The starting design is an 83-residue minibinder set against a bacterial endonuclease, or possibly one domain of it.

Target sequence: MSNQYFVYIMTFAGNPVLYTGVTNNLKHRAVKHREKLADGFTKKSNMTKLVYFETCEDVNEAISKEKQIKEDSRQKKLGLIQPMNPEWIDLYENL

Starting binder sequence: QSPVSALRRLARGRTARILVRTYRRVVRRNRRRGSPAPGGFDPSAFIREASRAIERAGIEFDAELADLVPDAARLLLRLARAQ

The two are predicted to dock like this:
């Protein structure tokens, strides 16, 4: 039983589009994204990257943060990513 | 419109059953504690309890449920205030 929620930002190679989500199992969610791409187009450009996440112990707080970040501009989302992941690496590799 | 039928219209299958069971549990608990909330319904408590029940059922709490569960809480609150 987990008391942890994750609000995260993912993108693709080249960082073209940022998408926000929430999960109670970040490792499982990241693996699911990778497995779905392996079944689709075979091009390397379809690889997803986990570029930002934060943790919440309260589900109400996690829901609020996900909504706020989802509504944020690209520039505001970059403000979240840059301090913790200036090289835009896939953070899943270091979990 | 009853809260149970409203939840079943909002959600499907296992998720609907979890939301209904959670609603009943939260209402029963609030009656025992003499909750001051109008209609005896606390949306934040419902969201926490539903999320825990979803986890116990082995269902990932994801972005779809992060929309659905609060929508259910708002619907239930609206119905409680209409009484």
């Amino acid at each position: 039983m987990s008391n942890q929620y994750f609000v995260y930002i993912m993108t693709f190679a080249g960082n073209p589009v940022l998408y926000t989500g929430v999960t109670n199992n970040l490792k499982h969610r990241a693996v699911k994204h990778r497995e779905k791409l392996a079944d689709g187009f075979t091009k390397k450009s379809n690889m997803t990257k986990l570029v930002y996440f934060e943790t919440c112990e309260d589900v109400n707080e996690a829901i609020s943060k996900e909504k706020q970040i989802k509504e944020d501009s690209r520039q505001k989302k970059l403000g979240l990513i840059q301090p913790m992941n200036p090289e835009w690496i896939d953070l899943y590799e270091n979990l | 419109q009853s809260p149970v039928s409203a939840l079943r219209r909002l959600a499907r299958g296992r998720t609907a059953r979890i939301l209904v069971r959670t609603y009943r549990r939260v209402v029963r608990r609030n009656r025992r504690r003499g909750s001051p909330a109008p209609g005896g319904f606390d949306p934040s408590a419902f969201i926490r309890e539903a999320s825990r029940a979803i986890e116990r059922a082995g269902i990932e709490f994801d972005a779809e449920l992060a929309d659905l569960v609060p929508d259910a809480a708002r619907l239930l609150l609206r119905l409680a205030r209409a009484q």

Every structure and outcome here is a computed prediction, and none has been tested in the laboratory.

On the binder's third helix, S44 and I47 meet target N60, R48 forms a salt bridge with target D58, R48 and S51 rest against target V59, and E55 hydrogen-bonds to target Y5. In the following loop, binder E60 and D62 pair with target R29, while F61 lies among target Y5, N24, V59 and I63. From the fourth helix, binder P70 touches target I63. All edits are to the binder, and the best version so far is called the working design.

## D62E

Problem: What happens if the loop's aspartate grows by one carbon and keeps its charge?

Solution: D62E is far less likely to bind, by the model. D62 forms a salt bridge with target R29, whereas the glutamate version cannot be placed reliably on the target. Charge alone seems insufficient, so reach and shape probably matter.

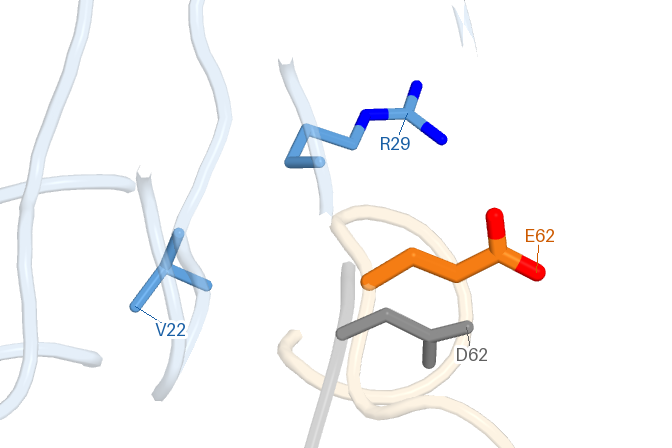
D62E is shown with the old side chain in gray, the new one in orange, and target V22 and R29 in blue. Here and below, any dashes link polar atoms that lie close in one sampled model; some don't hold up in repeat predictions, and the text doesn't count them.

## D62N

Problem: What if that residue keeps its size and loses its charge?

Solution: D62N also makes predicted binding far less likely, leaving no dependable arrangement of the complex. A neutral amide cannot reproduce the salt bridge to target R29. Together, the two designs suggest a need for a short acid, and D62 stays.

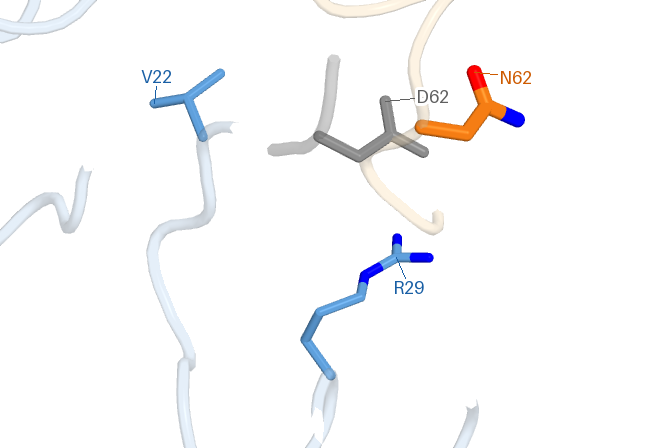
D62N is overlaid on the earlier pose beside target V22 and R29.

## A66V

Problem: How does valine fare in place of an alanine on the fourth helix?

Solution: The model finds A66V far less likely to bind. A66 only grazes target V22 and I63, and with valine the binder has no clear placement. A branched side chain may crowd this spot or suit the helix poorly.

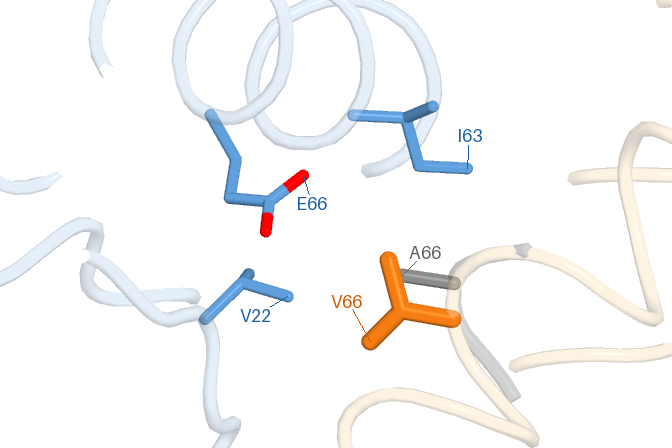
A66V is overlaid on the earlier pose near target V22, I63 and E66.

## F61W

Problem: What does a larger aromatic side chain do in the loop?

Solution: F61W is less likely to bind, by the model. F61 nestles against target Y5, N24, V59 and I63 while its backbone hydrogen-bonds to N24. With tryptophan the docking becomes uncertain, perhaps because the double ring cannot fit without shifting that backbone.

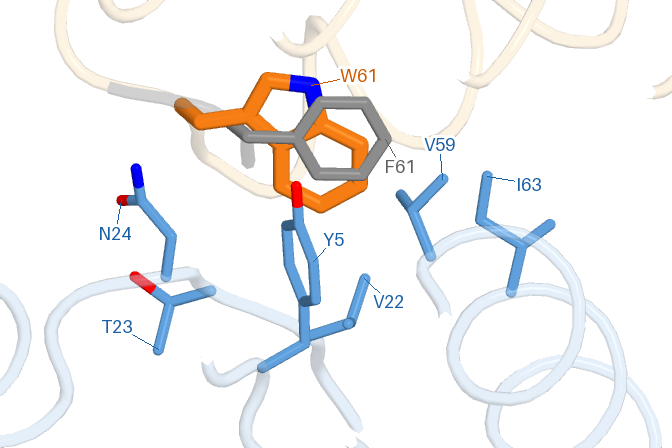
F61W appears among target Y5, V22, T23, N24, V59 and I63.

## I47F

Problem: Suppose an isoleucine on the third helix becomes phenylalanine. What follows?

Solution: With I47F, binding is predicted to be far less likely. I47 leans on target N60, but the edited binder finds no convincing position. The ring may demand more room than this contact offers. The starting design remains the working design.

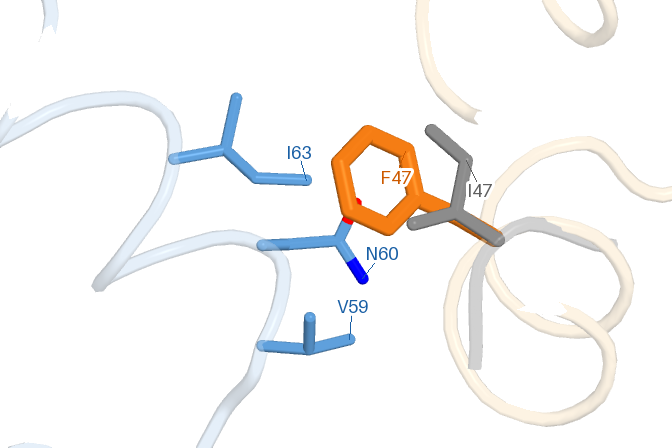
I47F is overlaid on the earlier pose near target V59, N60 and I63.

## I47V

Problem: And if the same isoleucine becomes valine?

Solution: I47V is more likely to bind, by the model, and enters the working design. Valine rests on target N60 just as isoleucine does, so the contacts alone do not explain the gain. Taken with the phenylalanine result, it suggests that a compact side chain lets the helix sit more comfortably.

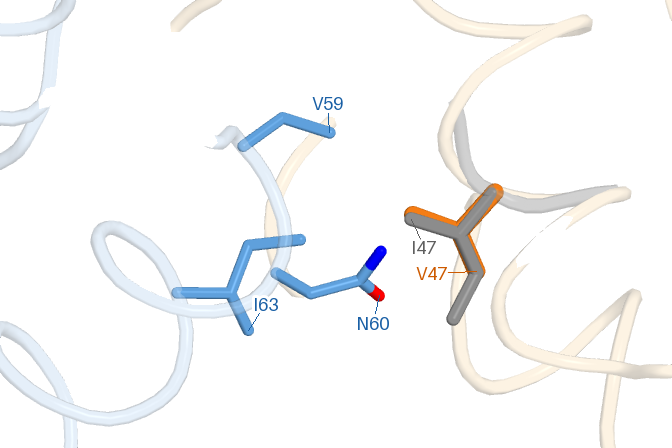
I47V is shown with target V59, N60 and I63.

## S51T

Problem: What does an extra methyl group do one turn along the helix?

Solution: The model rates S51T more likely to bind, and the edit is kept. Serine touches target V59, while threonine reaches both V59 and Y5. Binder F61 also gains contact with target V22. The methyl plausibly fills a gap between the target's valine and aromatic ring.

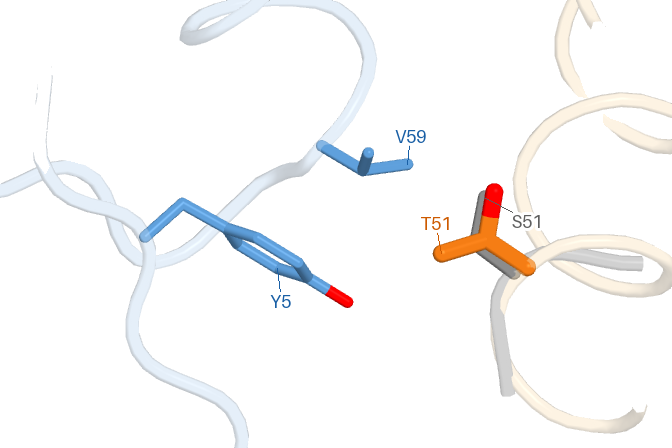
S51T appears beside target Y5 and V59.

## R52D

Problem: What comes of reversing the charge on the neighboring arginine?

Solution: R52D is far less likely to bind in the prediction, and no trustworthy complex emerges. R52 has no consistent target partner, so a lost contact does not explain this. Aspartate may weaken the helix or upset the local charge balance.

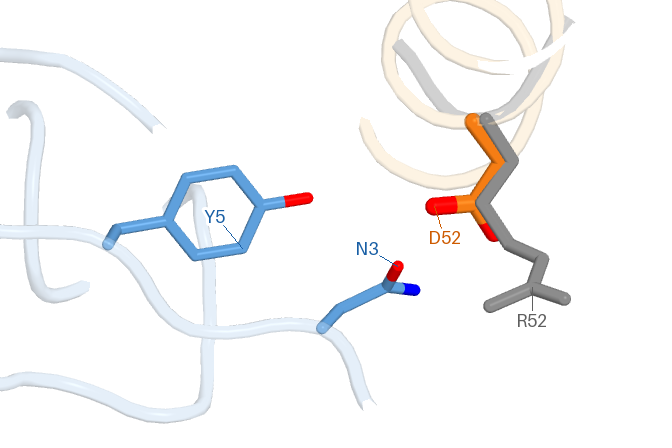
R52D is overlaid on the earlier pose near target N3 and Y5.

## A63S

Problem: How does the design respond to a hydroxyl at the start of the fourth helix?

Solution: A63S makes binding more likely, by the model, and joins I47V/S51T in the working design. Serine retains alanine's backbone hydrogen bond with target V22 and adds side-chain bonds to the V22 backbone and to target E66. The small hydroxyl appears to satisfy polar groups that a methyl cannot.

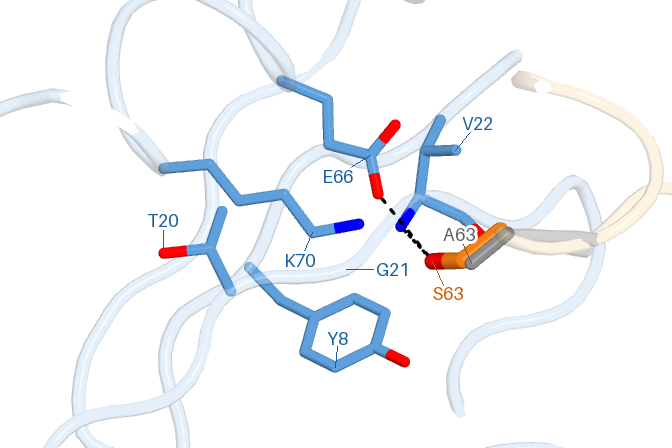
A63S is shown with target Y8, T20, G21, V22, E66 and K70.

## E60R

Problem: What happens when the loop's glutamate becomes arginine?

Solution: E60R is predicted to be far less likely to bind. In the working design, E60 hydrogen-bonds to target T23 and H28 and forms salt bridges with target R29 and K32. Arginine leaves the binder without a reliable position, probably because it brings positive charge to an already positive patch.

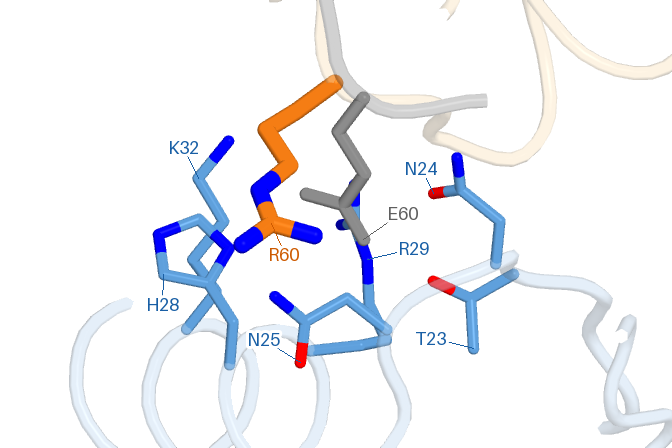
E60R is overlaid on the earlier pose among target T23, N24, N25, H28, R29 and K32.

## E60K

Problem: How does the slimmer lysine fare there?

Solution: By the model, E60K is likewise far less likely to bind. No clear docking replaces glutamate's pairing with target R29 and K32. Similar results from two differently shaped bases point toward charge as the cause, and E60 is retained.

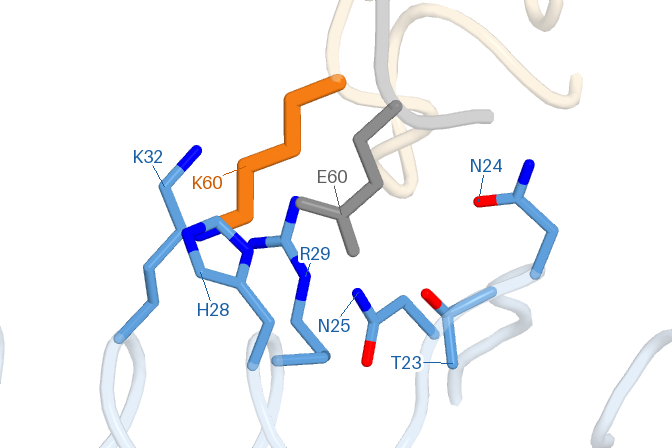
E60K is overlaid on the earlier pose near target T23, H28, R29 and K32.

## A66L

Problem: What does leucine, a good helix former, do at binder position 66?

Solution: A66L is far less likely to bind, by the model. Alanine now lightly brushes target V22, I63 and E66, while the leucine design has no settled placement. Since leucine and valine both fare badly, bulk is a more plausible explanation than helix preference.

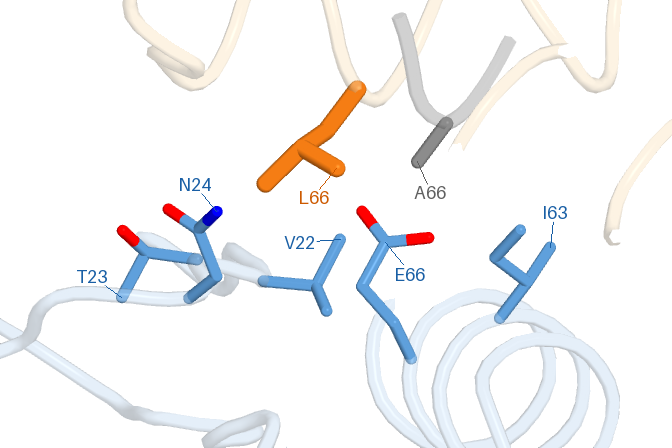
A66L appears with target V22, T23, N24, I63 and E66.

## R52Y

Problem: What if binder R52 becomes a neutral aromatic residue?

Solution: R52Y leaves the predicted likelihood of binding about the same. Arginine now skims target N3, whereas tyrosine lies against target M1, and binder E55 gains a hydrogen bond to target N3. Contacts at the end of the target chain may be too mobile to add much. The working design keeps R52.

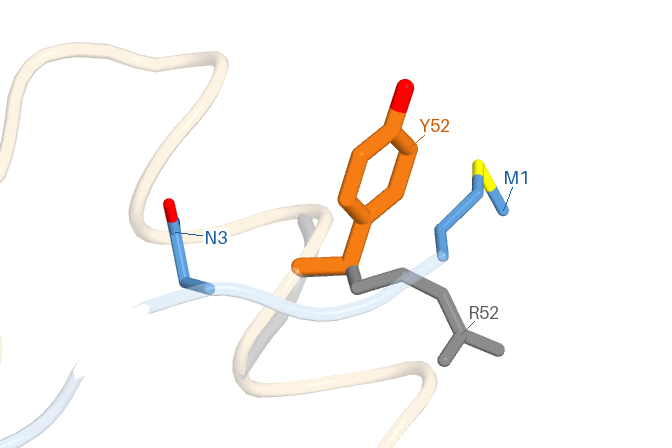
R52Y is shown beside target M1 and N3.

## A66S

Problem: How does serine compare with alanine at binder position 66?

Solution: The model finds A66S about as likely to bind. Faint contact with target V22, I63 and E66 gives way to a hydrogen bond with E66. Serine seems small enough to fit, though the cost of shedding water may cancel the new bond's benefit. Alanine stays.

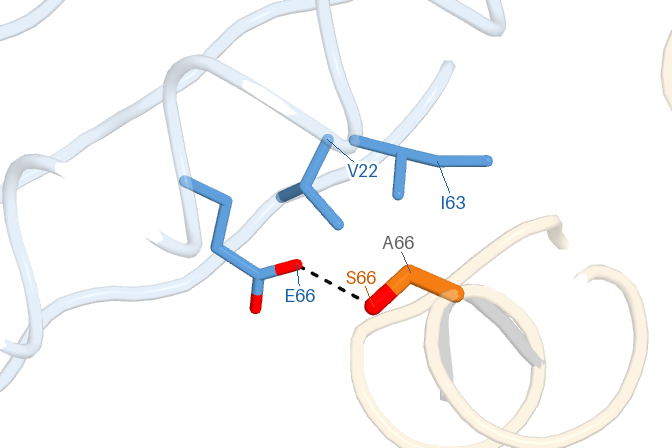
A66S appears near target V22, I63 and E66.

## F61I

Problem: What happens if the loop's phenylalanine becomes a hydrophobic residue without a ring?

Solution: F61I makes modelled binding far less likely. Isoleucine keeps backbone hydrogen bonds to target T23 and N24 and still touches N24. However, it loses the packing against target Y5, V22, V59 and I63, along with the backbone-to-backbone bond to N24. Phenylalanine apparently spans this patch in a way neither isoleucine nor tryptophan matches.

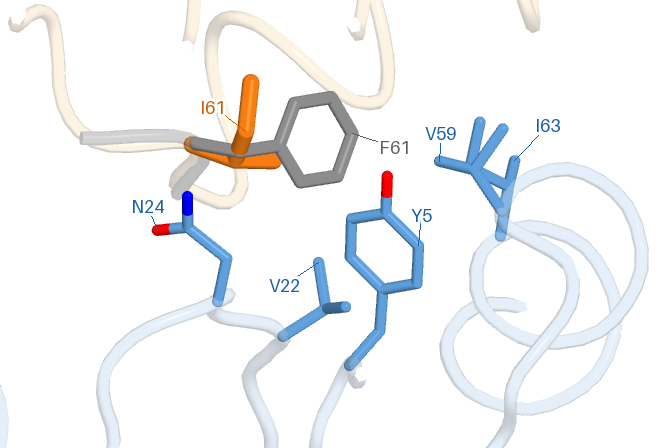
F61I is shown among target Y5, V22, N24, V59 and I63.

## R48F

Problem: What is the effect of trading binder R48 for phenylalanine?

Solution: R48F is less likely to bind, by the model, and is set aside. Arginine pairs with target D58 and lies against V59, while phenylalanine only grazes target V59 and N60. Binder F61 also loses contact with target V22. Arginine probably suits this spot by offering both a charged tip and a nonpolar stem.

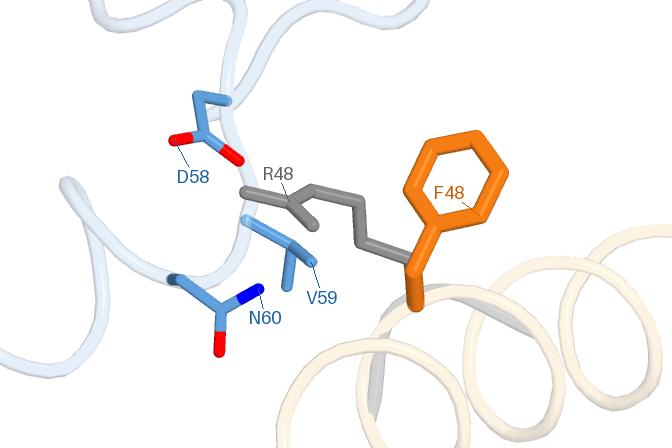
R48F appears with target D58, V59 and N60.

## D67N

Problem: What does neutralizing an aspartate on the fourth helix do?

Solution: D67N is predicted to be about as likely to bind as the working design, and is not adopted. D67 sits near the similarly charged target E66, while asparagine has no regular partner. Any repulsion relieved is presumably minor.

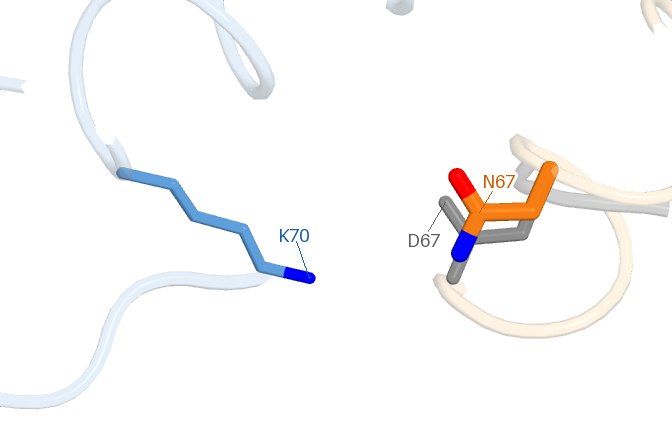
D67N is shown with target K70.

## The resulting design

The best design overall is I47V/S51T/A63S. By the model, it is far more likely to bind than the start, and its interface is predicted with confidence.

Final binder sequence: QSPVSALRRLARGRTARILVRTYRRVVRRNRRRGSPAPGGFDPSAFVREATRAIERAGIEFDSELADLVPDAARLLLRLARAQ

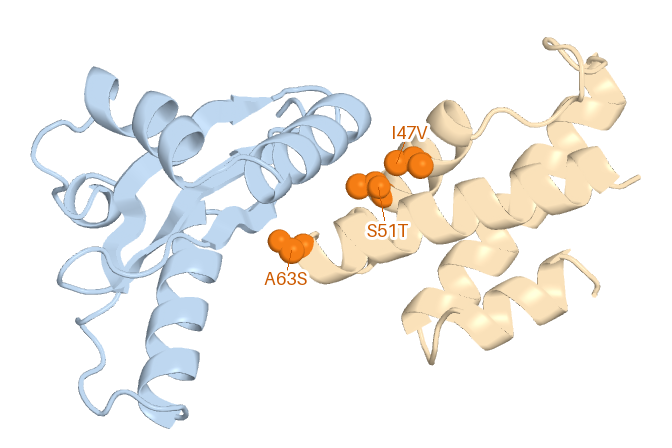
The whole final complex shows the target in pale blue and the binder in pale orange, with the side chains of I47V/S51T/A63S as orange spheres.

## What this target wants

The predictions favor a binder loop with phenylalanine between two acids. F61 covers target Y5, V22, V59 and I63 while its backbone bonds to target T23 and N24. Binder E60 meets the positive patch at target R29 and K32, and the short acid D62 also pairs with R29.

On the helices, the predictions favor compact side chains: valine at binder position 47 against target N60, threonine at 51 against target Y5 and V59, and serine at 63 bonding to target V22 and E66. Binder position 48 does better with arginine, which reaches target D58, and position 66 accepts alanine or serine.

They disfavor extra bulk at binder positions 47 and 66, positive charge at 60, isoleucine or tryptophan at 61, a longer or neutral residue at 62, phenylalanine at 48 and aspartate at 52.